The target is a DUF3168 domain-containing protein from Oscillospiraceae.

Target sequence: MKEPKDVRAILTATGLPVAYRMWEEGKSPDPPFCVYYAGQANNMAADGVVYFSAQRYTIELYTDAKEPETEALVERALTAAGIYWTKDETYIESEHMHEIIYEIEV

Starting nanobody, numbered sequentially along the chain: QVQLVESGGGLVQAGGSLRLSCAASGFTFSTARMAWYRQAPGKEREWVAAIIIRINFTKYADSVKGRFTISRDNAKNTVYLQMNSLKPEDTAVYYCYVRLSGDYWGQGTQVTVSA

A model of the two together, with the target as the first chain:
Amino acid sequence: MKEPKDVRAILTATGLPVAYRMWEEGKSPDPPFCVYYAGQANNMAADGVVYFSAQRYTIELYTDAKEPETEALVERALTAAGIYWTKDETYIESEHMHEIIYEIEV
Amino acid sequence: QVQLVESGGGLVQAGGSLRLSCAASGFTFSTARMAWYRQAPGKEREWVAAIIIRINFTKYADSVKGRFTISRDNAKNTVYLQMNSLKPEDTAVYYCYVRLSGDYWGQGTQVTVSA
């Protein structure tokens, strides 16, 4: 039986700054950094009894430029923890930043 | 319809303070990426400060870092720019900005800093 994975611990081990949901007032660091938050649990049920549950998380990586090496830090940490991840990416024109969004289940 | 309404500009002596407000409507405020820009006479519009509202990330131009603070109030759908230690070179029209499917600008508020 696998122990539940600790998303914060996995992200913290990358050496990047990490916050849950948002930064406290005046505490946001310069990129790169991660923000993560929990989503709704994925449940499988029969006869009204839950027999499978997985917790969704969204991880947002922010970088000042396209930084494949920084992205790889997060991706390697997730992969080493046995976590399947998907990736999407946008560019924030007003701040000249990249936002990389990972969706995971643990 | 997207609306951005700036207020709080005025005339102030060097070393003084002003607080600008940008009341926003017509879009989901809590997930927005907003900024302040300024334009002095005869100059190009320049970026001053930005905020990613959902995560409370803030960023400043070097010329205002340490003197200006951008913040938000989610309950009021409002972004602020606290301007301290004002200098004559801060004189400009200040514009609120949001990037959605396109660029949206407020009408601007005049800030004049006298020596």

All structures and effects on binding described here are computed predictions, not measurements.

## Round 1: positions 50 and 57

The nanobody mutations Ala50→His/Phe57→Lys decrease predicted affinity relative to the starting design, the first baseline. Both lie in CDR2. His50 rests on target Glu95, as alanine does. Lys57 gains a salt bridge to target Asp30 and a hydrogen bond to the Pro29 backbone, but gives up phenylalanine's packing on Pro31 and Met97. Binder Lys59 also loses its bond to the target Glu95 backbone. The new polar contacts may be poor compensation for lost hydrophobic packing.

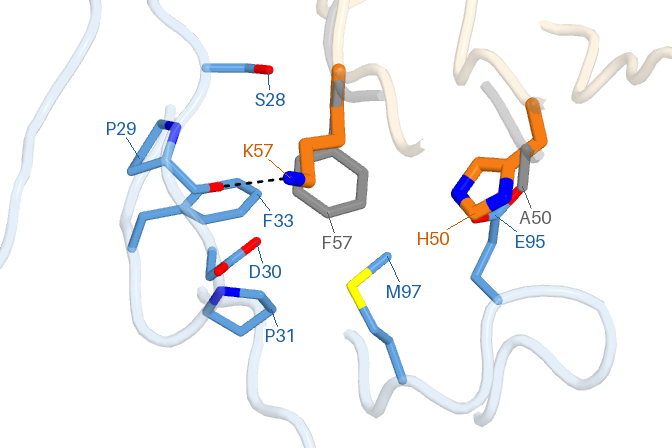
Ala50→His/Phe57→Lys near target Asp30, Pro31, Phe33 and Glu95, with old side chains gray, new ones orange and target residues blue. Here and below, any dashes link polar atoms that lie close in one sampled model; only those that persist from model to model count as bonds in the text.

## Round 2: positions 55 and 57

With Ile55→Pro/Phe57→Pro, predicted binding is much weaker, and the variant cannot be placed reliably. In the baseline, Ile55 packs against target Phe33, Val35 and Tyr62 and forms a backbone-to-backbone hydrogen bond with Trp23. Proline lacks an amide hydrogen and restricts the backbone, so two of them probably distort CDR2.

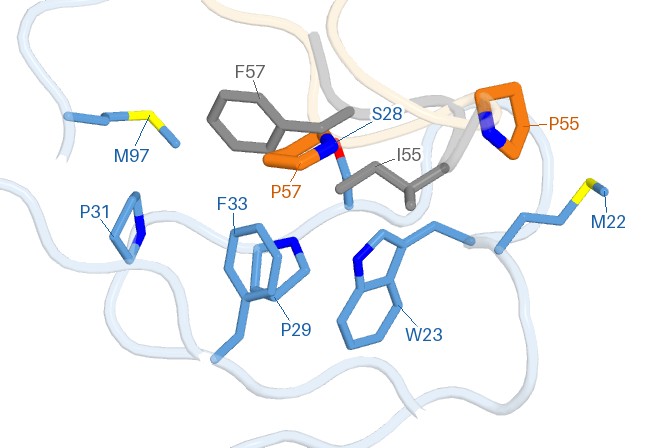
Ile55→Pro/Phe57→Pro laid onto the baseline pose, near target Trp23, Pro31 and Phe33.

## Round 3: positions 58 and 59

Thr58→His/Lys59→Tyr, also in CDR2, reduces predicted binding. His58 keeps the backbone hydrogen bond to target Ser28. Tyr59, however, only grazes the target, whereas lysine forms a salt bridge with target Asp64 and a hydrogen bond to the Glu95 backbone. Losing that positive charge is the likelier cause.

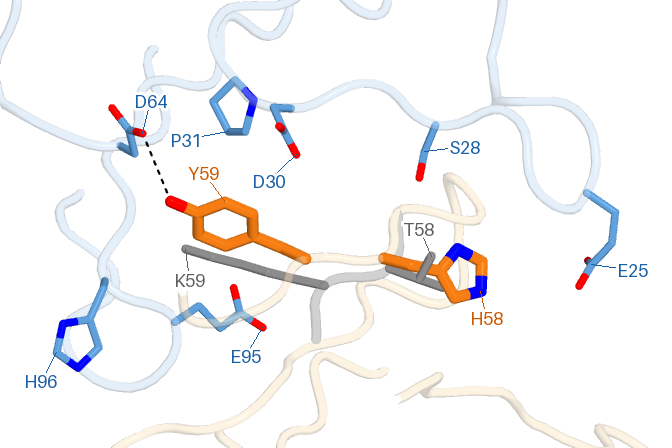
Thr58→His/Lys59→Tyr beside target Ser28, Asp64, Glu95 and His96.

## Round 4: positions 34 and 58

Predicted affinity decreases with Met34→Arg/Thr58→Gly. Position 34 in CDR1 hardly reaches target Glu95 with either side chain, and Gly58 retains the backbone bond to target Ser28. Binder Arg33 and Arg54 even gain salt bridges, so the contacts do not explain the result.

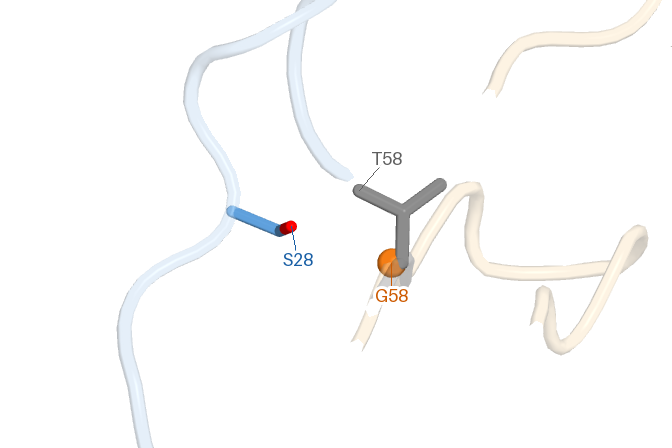
Thr58→Gly beside target Ser28.

## Round 5: positions 55 and 56

Ile55→Met/Asn56→Arg improves predicted binding, and the pair enters the baseline. Met55 preserves isoleucine's contacts and adds target Met22. Arg56 trades asparagine's hydrogen bonds to target Trp23 and Glu25 for a salt bridge with Glu25 and packing against Met22 and Glu25. Arginine plausibly suits this loop because its long stem can cover nonpolar atoms while its tip pairs with the acid, although neither mutation is tested alone. Binder Arg33 also gains a hydrogen bond to target Tyr62.

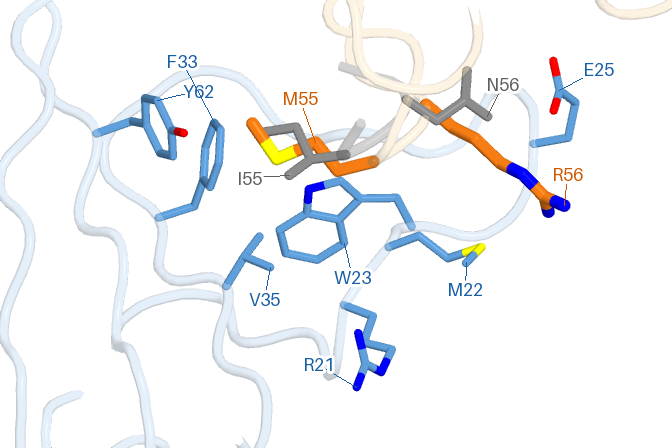
Ile55→Met/Asn56→Arg among target Met22, Trp23, Glu25 and Phe33.

## Round 6: positions 33 and 54

Arg33→His/Arg54→Lys gives weaker predicted binding than the new baseline. In CDR1, His33 loses arginine's salt bridge to target Glu99 and hydrogen bond to Tyr62, instead touching Ile92 and bonding to Glu95. In CDR2, Lys54 keeps the salt bridge to target Glu60 but drops a hydrogen bond to the Arg21 backbone, perhaps because lysine offers fewer donors. Either mutation could be responsible.

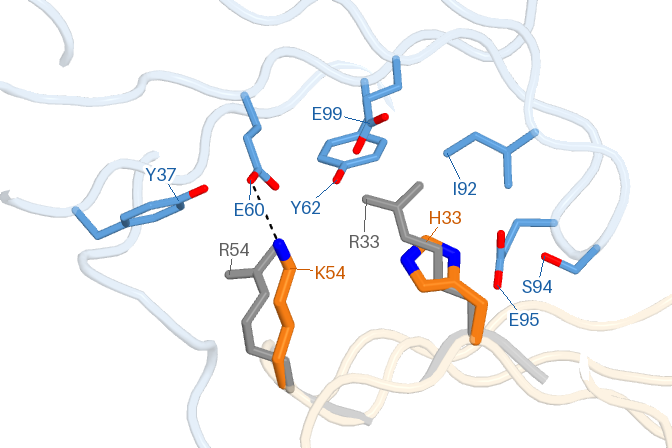
Arg33→His/Arg54→Lys near target Glu60, Tyr62, Glu95 and Glu99.

## Round 7: positions 55 and 56

Met55→Ile/Arg56→Gly sharply decreases predicted affinity. Ile55 keeps all of methionine's contacts except target Met22. Gly56 has no side chain to replace arginine's packing or its salt bridge to target Glu25, and binder framework residue Arg72 loses its own bridge to that glutamate. The bond from binder Arg33 to target Tyr62 disappears too. The larger disruption at position 56 makes glycine the main suspect.

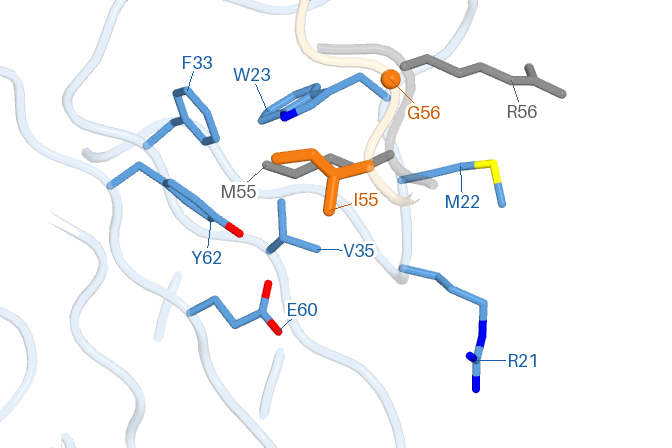
Met55→Ile/Arg56→Gly with target Met22, Trp23, Phe33 and Tyr62.

## Round 8: positions 33 and 55

With Arg33→Met/Met55→Ile, predicted binding is much stronger. The baseline now carries Met33 and Arg56, with the original isoleucine restored at 55. Met33 gives up arginine's links to target Tyr62 and Glu99, lies against Ile92 and makes a backbone hydrogen bond to Ser94. Ile55 sheds only the contact with target Met22.

Elsewhere, binder Tyr37 bonds to target His96, the binder Ile51 backbone bonds to target Glu95, and binder Arg99 meets target Glu93. A flexible, uncharged residue at 33 may let the nanobody settle against the target's short helix at 93–95, though the gain belongs to the pair.

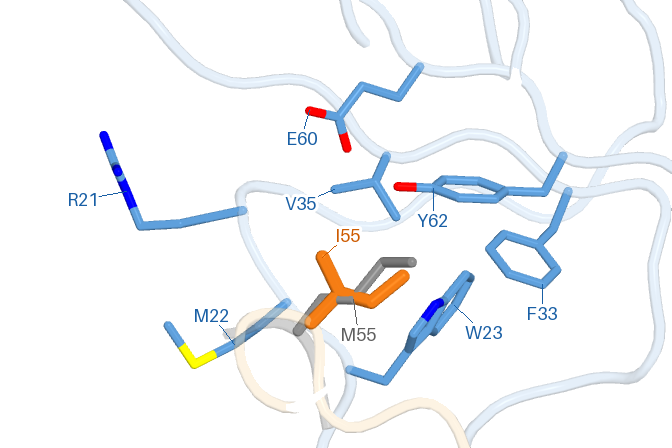
Met55→Ile among target Met22, Trp23, Phe33, Val35 and Tyr62.

## Round 9: positions 55 and 57

Ile55→Phe/Phe57→Pro greatly reduces predicted binding and leaves no dependable model of the complex. Proline again removes the ring that covers target Pro31, Phe33 and Met97. Phenylalanine may also crowd the space Ile55 fills, but its effect cannot be separated.

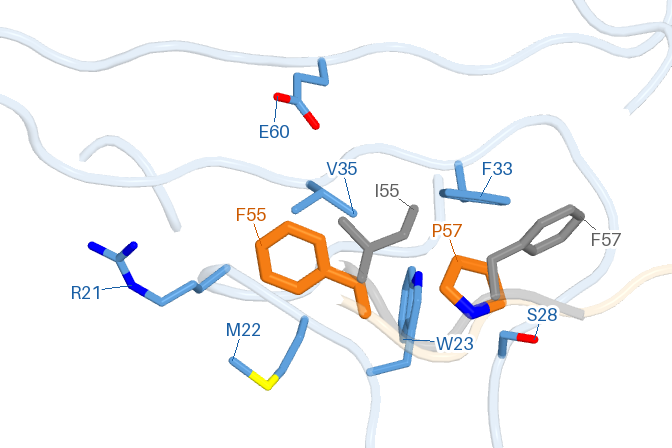
Ile55→Phe/Phe57→Pro superimposed on the baseline pose, near target Trp23, Ser28, Phe33 and Val35.

## Round 10: positions 57 and 59

Predicted affinity decreases steeply with Phe57→Tyr/Lys59→Gln. Tyr57 contacts the same target residues as phenylalanine. Neutral Gln59 loses the salt bridge to target Asp64 and the bonds to the Glu95 and His96 backbones, which suggests that the lysine matters. Binder Met33 also loses its bond to target Ser94, while binder Ala35 and Tyr37 lose their contacts with target Ser94 and His96, respectively.

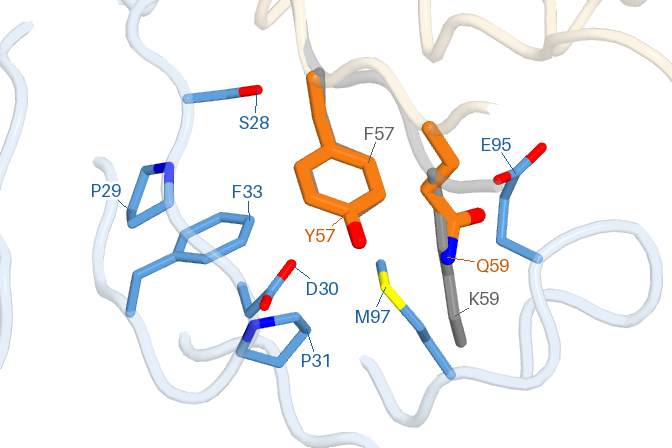
Phe57→Tyr/Lys59→Gln near target Pro31, Phe33, Glu95 and Met97.

## Round 11: positions 57 and 59

Phe57→Trp/Lys59→Tyr makes predicted binding far weaker. Trp57 keeps the existing packing, reaches target Glu95 and bonds to the Pro29 backbone. Tyr59, however, forfeits lysine's polar contacts and merely brushes target Asp30, and the same three contacts with target Ser94 and His96 disappear. A larger ring at 57 apparently cannot make up for the missing lysine, and may carry its own cost.

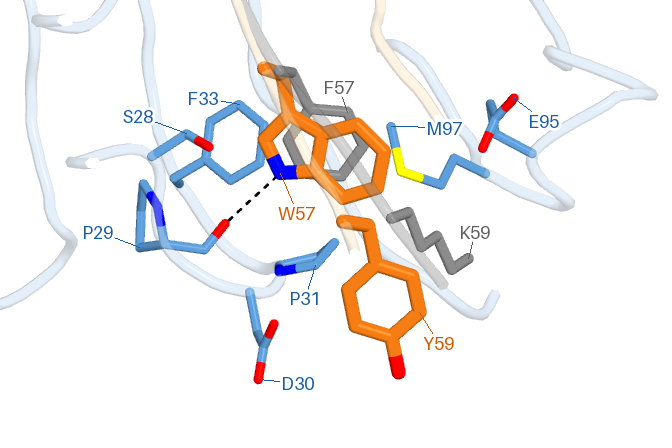
Phe57→Trp/Lys59→Tyr beside target Pro29, Asp30, Phe33 and Glu95.

## Round 12: positions 56 and 99

For Arg56→Asn/Arg99→Tyr, predicted binding is greatly reduced. Tyr99 in CDR3 lies against target Glu93, as arginine does. Asn56 recovers its hydrogen bonds to target Trp23 and Glu25 but lacks arginine's packing and salt bridge, and the three contacts with target Ser94 and His96 are again lost. Both mutations remove a positive charge beside a target glutamate, so both may contribute.

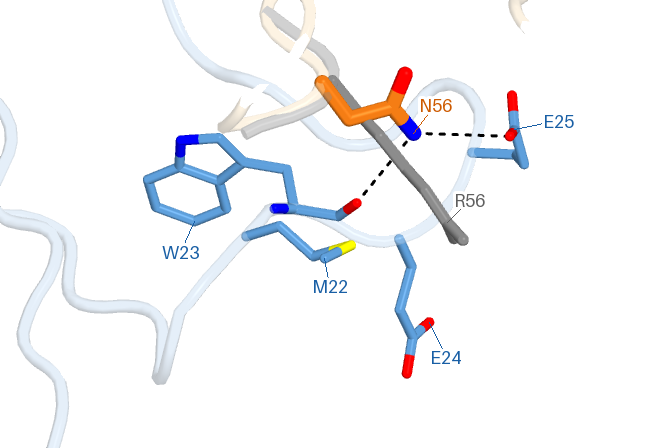
Arg56→Asn beside target Met22, Trp23 and Glu25.

## Round 13: positions 56 and 97

Arg56→Asp/Tyr97→Phe causes a large decrease in predicted affinity. Phe97 in CDR3 preserves tyrosine's packing against target Glu93 and Ser94. Asp56 bonds to the target Glu25 backbone, but the salt bridges to that residue from binder positions 56 and 72 both vanish. Placing one acid beside another probably costs more than a new bridge from binder Arg99 to target Glu93 returns.

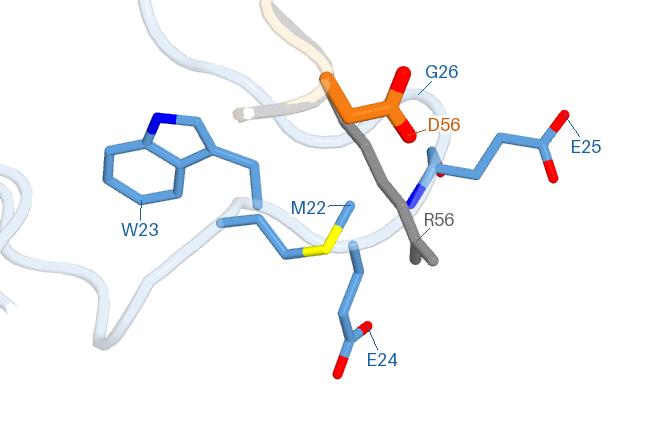
Arg56→Asp near target Trp23, Glu24 and Glu25.

## Round 14: positions 54 and 57

With Arg54→Thr/Phe57→Glu, predicted binding is far weaker, and no reliable placement emerges. Judging from the baseline, short, neutral threonine cannot replace the salt bridge to target Glu60, while glutamate would bring a charge onto the hydrophobic patch around target Phe33.

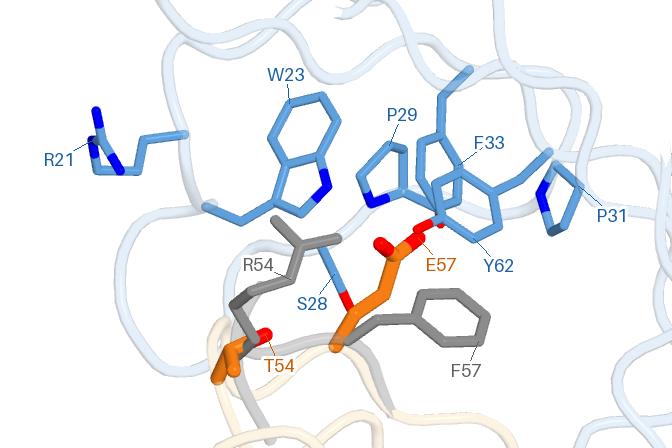
Arg54→Thr/Phe57→Glu laid onto the baseline pose, near target Arg21, Pro31, Phe33 and Tyr62.

## Round 15: positions 55 and 59

Ile55→Gly/Lys59→Met strongly reduces predicted binding, leaving the nanobody's position uncertain. Two anchors are probably lost together: glycine cannot pack against target Phe33, Val35 and Tyr62 as isoleucine does, and methionine has roughly lysine's length but no charge for target Asp64.

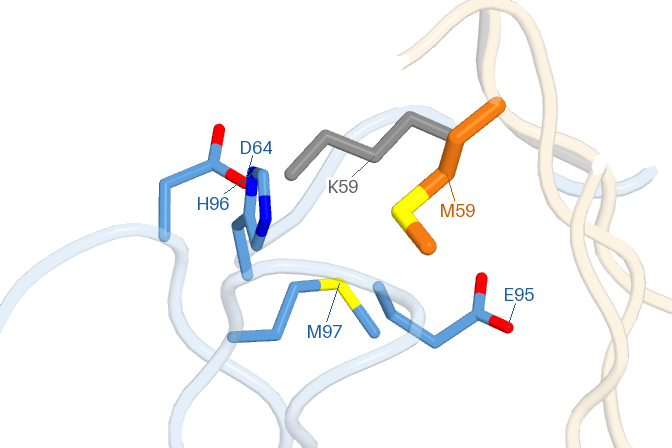
Lys59→Met superimposed on the baseline pose, beside target Asp64, Glu95 and His96.

## Round 16: positions 56 and 100

Predicted affinity decreases sharply with Arg56→Asn/Leu100→Asp. Position 100 in CDR3 makes no persistent target contact with either side chain. Asn56 again replaces a salt bridge and packing with hydrogen bonds, and the three contacts with target Ser94 and His96 are lost. The resemblance to round 12 points toward position 56, although an indirect effect of Asp100 remains possible.

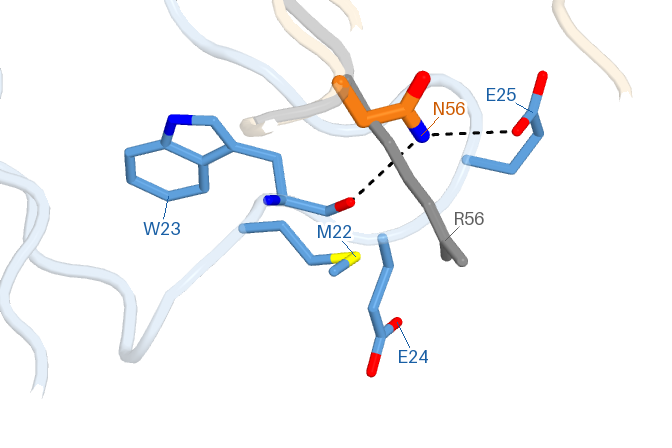
Arg56→Asn with target Met22, Trp23, Glu24 and Glu25.

## What the predictions favor

The best design is that of round 8. It differs from the start by Arg33→Met/Asn56→Arg, and its predicted binding is much stronger, with a confidently modelled interface.

Final sequence: QVQLVESGGGLVQAGGSLRLSCAASGFTFSTAMMAWYRQAPGKEREWVAAIIIRIRFTKYADSVKGRFTISRDNAKNTVYLQMNSLKPEDTAVYYCYVRLSGDYWGQGTQVTVSA

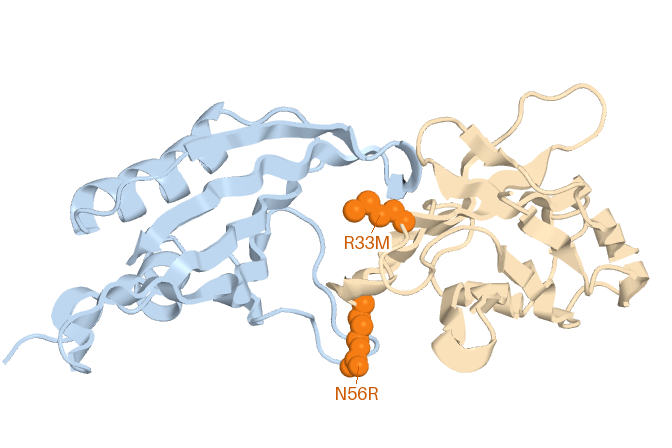
The final complex, with the target pale blue, the nanobody pale orange and the side chains from Arg33→Met/Asn56→Arg as orange spheres.

CDR2 carries most of the interface. The predictions favor hydrophobic Ile55 and aromatic Phe57 against the patch around target Phe33, surrounded by positive side chains: Arg54 for target Glu60, Arg56 for target Glu25 and Lys59 for target Asp64. Beside the target's short helix they favor nonpolar Met33, seen together with Ile55 and supported by binder Ala35, Tyr37, Trp47, Tyr97 and Arg99.

Because the mutations come in pairs, preferences at single positions are inferences. The predictions argue against proline or glycine at binder positions 55–58, charge at 57, short or acidic residues at 56, and neutral replacements for Lys59. Extra contacts elsewhere do not rescue predicted binding in any variant that gives up one of these CDR2 anchors.